Side-chain substitutions in an antibody Fv modeled against the nscA carrier domain

The target was the carrier domain of nscA, a non-reducing polyketide synthase from Arthroderma otae. The site comprised helical and loop residues from both ends of the domain, together with short internal stretches. All structures and binding effects described here were computed, and none was tested by experiment.

Target sequence: DPMDNMVSQCLRLMARETGLEVEALTGDASFVQLGVDSLMSLVLSEKFRAELGVEIKSSLFLECPTIGEMTAWIEEYC

Starting Fv: VH: EVQLQESGPSLVKPSQTLSLTCSVTGDSVTRGSRSWIRKFPGNKLEYMGYINYNGNTYYHPSLKSRISITRDTSKNQYYLQLNSVTTEDTATYYCARGYGAYWGQGTSVTVSS VL: DIVLTQSPATLSVTPGDSVSLSCRASQSVLFLLHWYQQKSHESPRLLIKYASTLESGIPSRFSGSGSGTDFTLSINSVETEDFGMYFCQQLWGEPITFGGGTKLEIK

Heavy- and light-chain residues carry the prefixes H: and L:, target residues carry none, and numbering is sequential along each chain. Each round was built on, and compared with, the best design so far.

In the first round, H:G32L was computed to be strongly unfavorable. The glycine, in CDR-H1, had only grazed E76, Y77 and C78, and the variant could not be placed reliably on the target. Leucine may have been too bulky there, or the loop may have needed the backbone freedom of glycine.

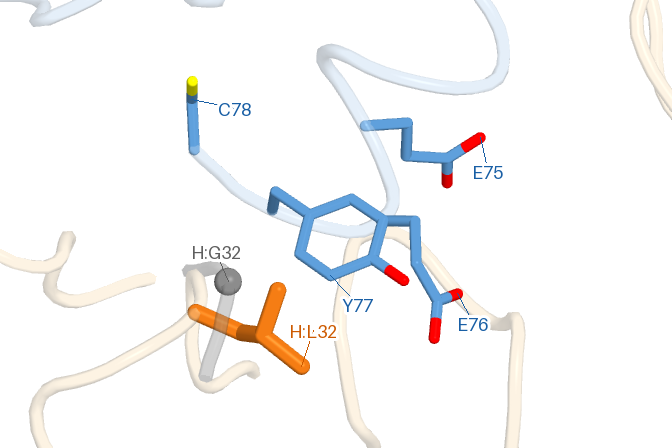
H:G32L beside E75, E76, Y77 and C78, with the old side chain in gray, the new one in orange and target residues in blue. Here and below, any dashes link polar atoms that lie close in one sampled model; the description keeps to bonds found in a majority of the models.

The second round combined H:S33D + L:G93K, which was also computed to be strongly unfavorable. H:S33 had hydrogen-bonded to the backbone of C78, while L:G93 in CDR-L3 lay at the fringe of D4 and R12. No dependable complex emerged. Aspartate near the acidic C-terminal end and lysine near R12 could each have been repelled, but their effects were not separated.

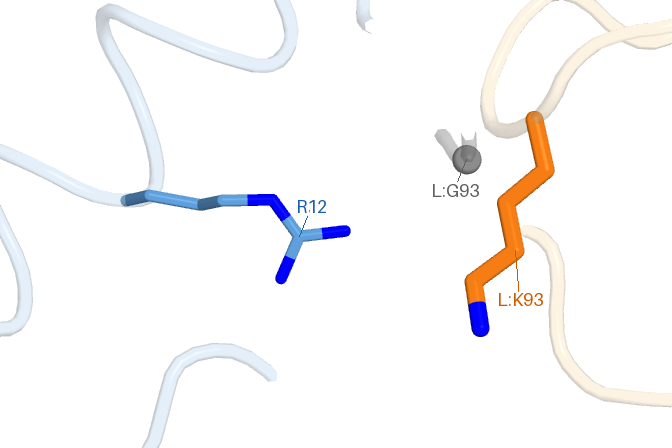
L:G93K and the target's R12.

H:Y53F + L:L91F, in round three, was computed to be favorable. Without its hydroxyl, the CDR-H2 ring lost a hydrogen bond to the E55 backbone but lay against G53, V54 and C78, and its own backbone bonded to C78. In CDR-L3, L:F91 retained the leucine's backbone hydrogen bond to N5 and added another to S8. Nearby contacts shifted too, with H:Y99 gaining N5 hydrogen bonding and V7 packing while H:N54 lost its bond to G53. Both substitutions were carried forward, although this round could not divide the credit.

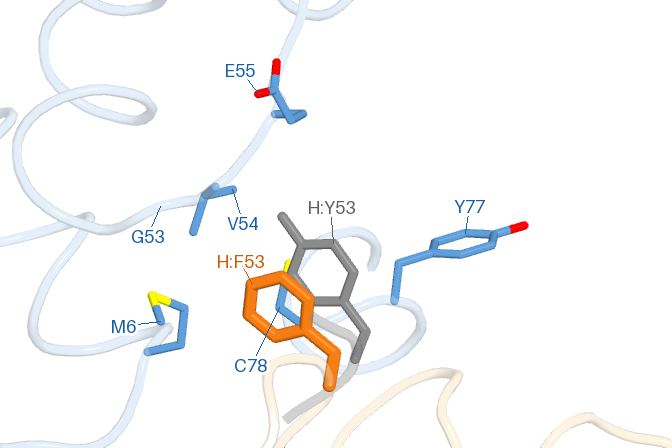
H:Y53F among G53, V54, E55, Y77 and C78.

Round four tested H:S33V, and the computed effect was neutral. Valine could not reproduce the serine's hydrogen bond to C78 and only brushed E75 and C78. The backbone bond between H:F53 and C78 also disappeared, suggesting that neither bond was essential. Serine was retained.

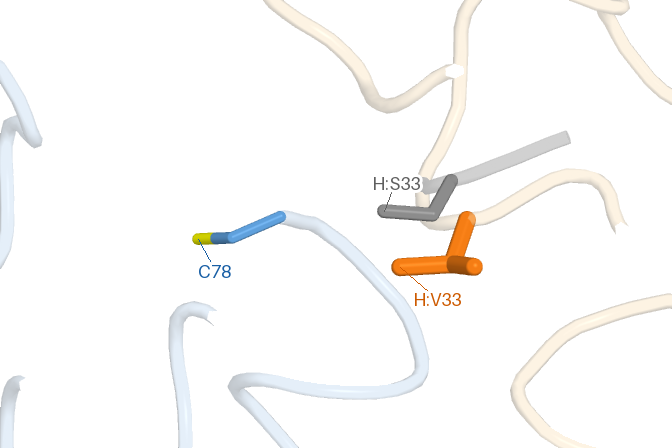
H:S33V next to C78.

L:E94S likewise made no appreciable computed difference in round five. The CDR-L3 glutamate had rested against M3 and D4, whereas serine hydrogen-bonded to D4. Removing a negative charge near the acidic N-terminus might have been expected to help, but the loss of packing may have offset any benefit. The substitution was not adopted.

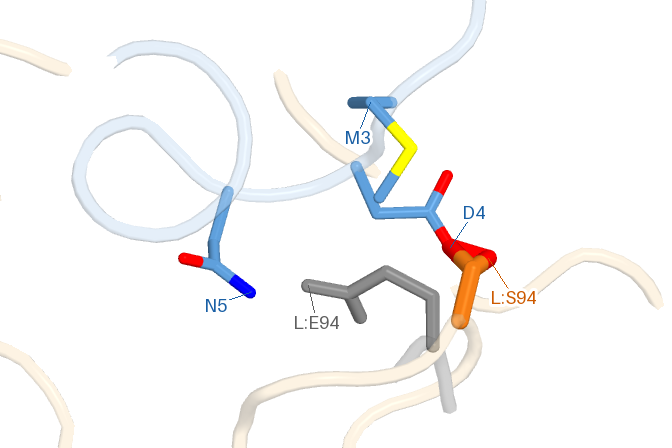
L:E94S alongside M3, D4 and N5.

In round six, H:Y99K was computed to be unfavorable. This CDR-H3 tyrosine had spanned both ends of the target, contacting N5, V7 and E75 and hydrogen-bonding to N5 and, through its backbone, to E75. Lysine stayed against N5 and E75 and formed a salt bridge with the latter, but gave up V7 and those hydrogen bonds. Other heavy-chain contacts with V54 and C78 were lost as well. A complementary charge apparently could not replace the broad, hydroxyl-bearing ring.

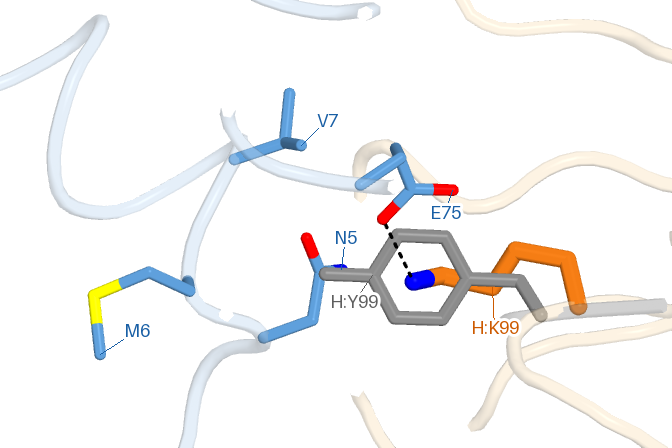
H:Y99K with N5, M6, V7 and E75.

The seventh round, H:R97H, left predicted binding about the same. The CDR-H3 arginine's salt bridge with E76 gave way to histidine packing against that residue and a hydrogen bond to its backbone, while H:Y99 gained a bond to the V7 backbone. A polar contact thus seemed sufficient without a full positive charge, though arginine stayed in the design.

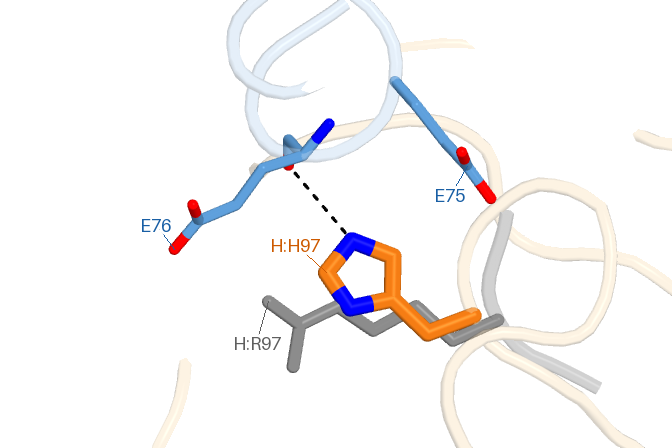
H:R97H near E75 and E76.

A strongly unfavorable effect was computed for H:Y99L + L:W92L in round eight. Besides the tyrosine's contacts, this removed a CDR-L3 tryptophan that had covered S8, L11, R12 and V22. The model found no trustworthy arrangement for the variant. Leucine preserved hydrophobicity but probably offered too little surface, although the loss could not be assigned to either position alone.

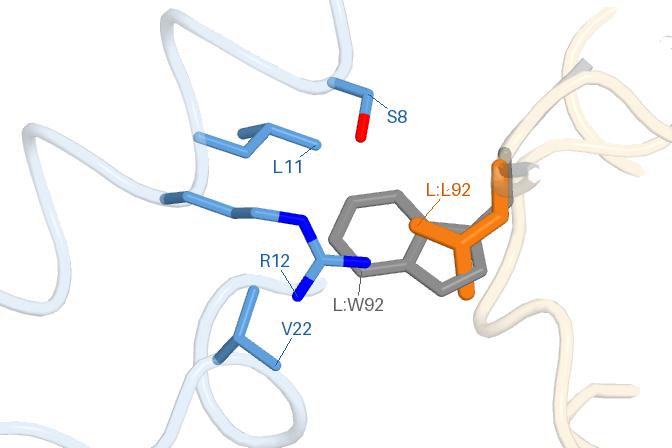
L:W92L facing S8, L11, R12 and V22.

Round nine introduced L:E94Y, which was computed to be favorable. Tyrosine lay against M3 and D4, as glutamate had, so the contact changes arose elsewhere. H:Y58 settled against D4 and N5 and H:Y50 bonded to the M6 backbone, while CDR-H1 lost contacts with Y77 and C78. Since serine had also removed the charge without benefit, the gain plausibly came from a large neutral ring helping to seat the target's N-terminal segment. This variant became the best design so far.

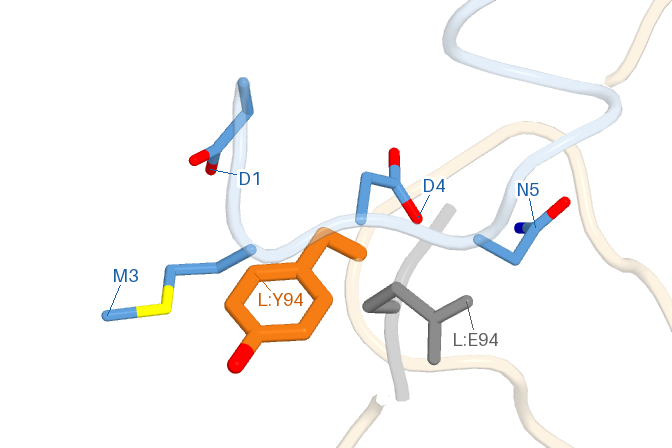
L:E94Y beside D1, M3, D4 and N5.

For H:N52K, in round ten, the computed outcome was strongly unfavorable. The CDR-H2 asparagine had made only marginal contact with M6 and C78, and lysine merely skirted P2, D4, M6 and Q9, forming no salt bridge. Despite some new contacts elsewhere, the H:Y50 bond to M6, the H:F53 bond to C78 and the H:Y58 packing against D4 were lost. The longer, charged side chain probably disturbed its neighbors, even though the position itself contributed little direct contact.

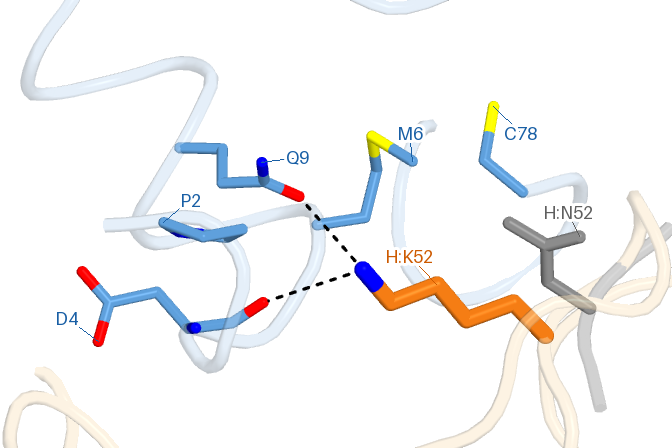
H:N52K amid P2, D4, M6, Q9 and C78.

H:Y99S followed in round eleven and was computed to be strongly unfavorable. Serine scarcely reached E75 and lost the tyrosine's packing and hydrogen bonds at N5 and V7. New CDR-H1 contacts with E76 and Y77 did not compensate. Together with the milder penalty for lysine, this suggested that the position needed bulk and reach, which a hydroxyl alone could not supply.

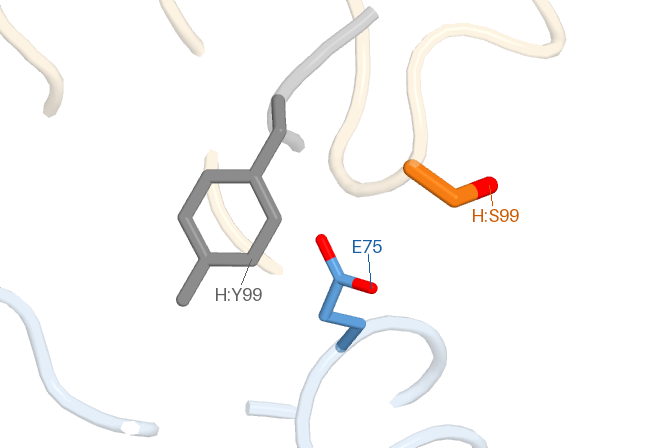
H:Y99S and E75, with the old binder laid onto the new pose.

In round twelve, L:F31W was computed to be neutral. The CDR-L1 phenylalanine had lain across T26, G27, I67, G68 and T71. Tryptophan kept T26, G27 and I67 but exchanged G68 and T71 for L11. This largely uncharged patch appeared to accept either aromatic ring, and phenylalanine was kept.

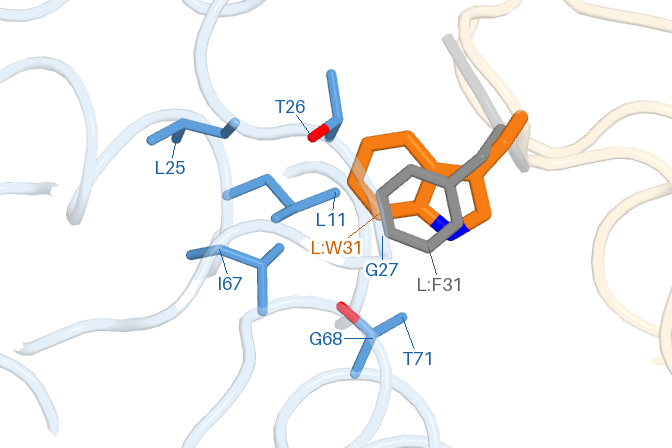
L:F31W over L11, T26, G27, I67, G68 and T71.

The thirteenth round paired L:L32E + L:Y94F, a combination computed to be strongly unfavorable. L:L32 in CDR-L1 had sat against V7 and L11, and L:Y94 against M3 and D4. The variant's position on the target was too uncertain to interpret. Burying a carboxylate against aliphatic side chains seemed the likelier cause, but a cost from removing the tyrosine hydroxyl could not be excluded.

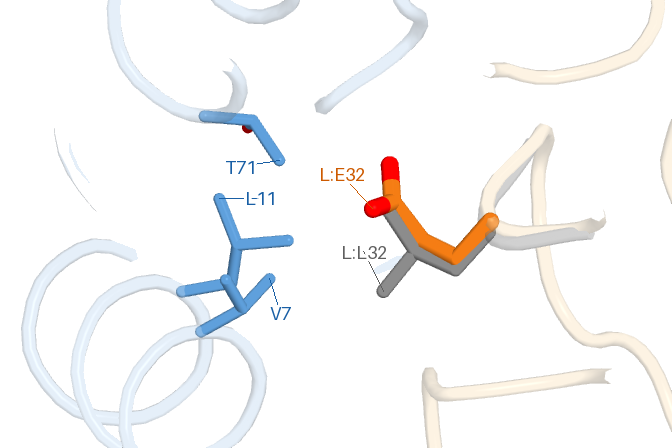
L:L32E near V7, L11 and T71, with the variant laid onto the earlier design's pose.

L:F31R, in round fourteen, was computed to be strongly unfavorable as well. It replaced the ring covering T26, G27, I67, G68 and T71, and no credible binding mode resulted. None of those residues offered arginine an acidic partner. Given the tolerance for tryptophan, the patch appeared to prefer a flat, uncharged side chain.

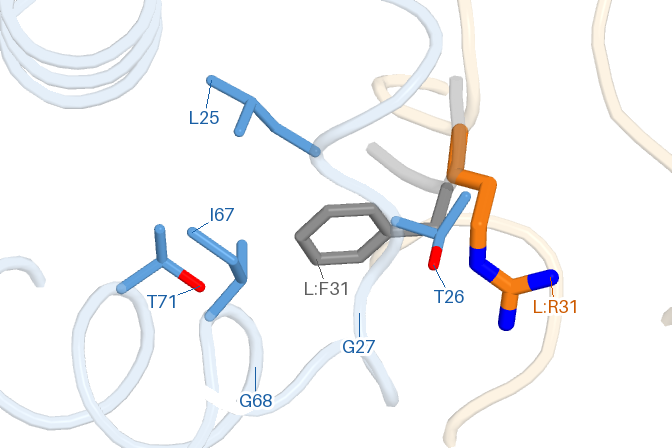
L:F31R with L25, T26, G27, I67, G68 and T71.

Round fifteen tested H:F53Y, and the effect was computed to be favorable. Phenylalanine had contacted C78 through packing and a backbone hydrogen bond. The restored tyrosine gave up that bond but lay against both V54 and C78 and again bonded to the E55 backbone, presumably through its hydroxyl. It was adopted. This implied that L:L91F had supplied the gain in round three, although the intervening change at L:94 left that inference indirect.

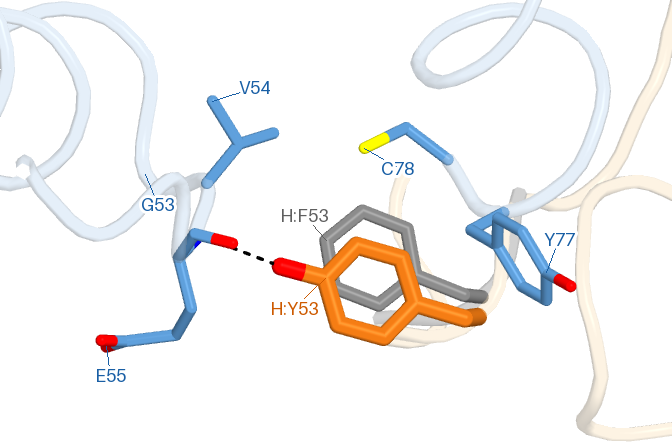
H:F53Y among G53, V54, E55, Y77 and C78.

The best design overall therefore differed from the start only by L:L91F + L:E94Y. It was computed to be far more favorable than the starting Fv, and its interface was modeled with confidence.

Final Fv: VH: EVQLQESGPSLVKPSQTLSLTCSVTGDSVTRGSRSWIRKFPGNKLEYMGYINYNGNTYYHPSLKSRISITRDTSKNQYYLQLNSVTTEDTATYYCARGYGAYWGQGTSVTVSS VL: DIVLTQSPATLSVTPGDSVSLSCRASQSVLFLLHWYQQKSHESPRLLIKYASTLESGIPSRFSGSGSGTDFTLSINSVETEDFGMYFCQQFWGYPITFGGGTKLEIK

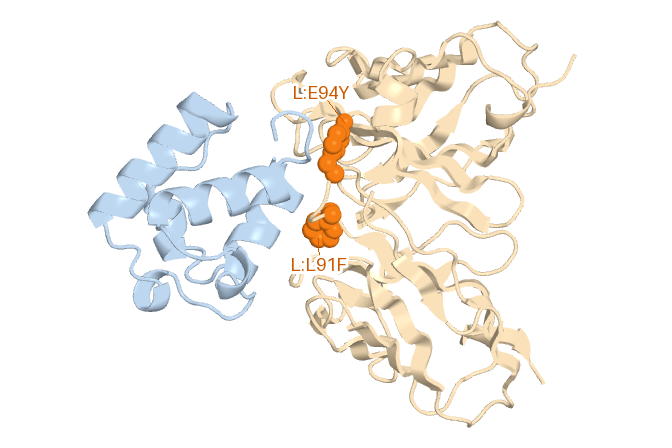
The final complex, with the target in pale blue, the binder in pale orange and side chains differing from the start as orange spheres.

Taken together, the predictions favored an interface rich in aromatic side chains, especially around the target's N-terminal segment. Tyrosine was preferred at H:99, spanning N5, V7 and E75, at L:94 against M3 and D4, and at H:53, where it combined packing with a bond to the E55 backbone. Phenylalanine suited L:91 beside V7, and either phenylalanine or tryptophan suited L:31 over T26, G27 and I67. L:W92 and L:L32 covered the surface around L11 and appeared worth preserving, although each was changed only as part of a pair. H:Y50 and H:Y58 added contacts from D4 to M6 but were never varied.

Polar contacts allowed more latitude at H:97, where arginine or histidine served E76, and at H:33, where valine could replace serine. The predictions argued against shrinking H:99, enlarging the glycine at H:32, or introducing positive charge at H:52, H:99 or L:31. Although the site was acidic, they favored close aromatic packing supported by hydrogen bonds over added charge.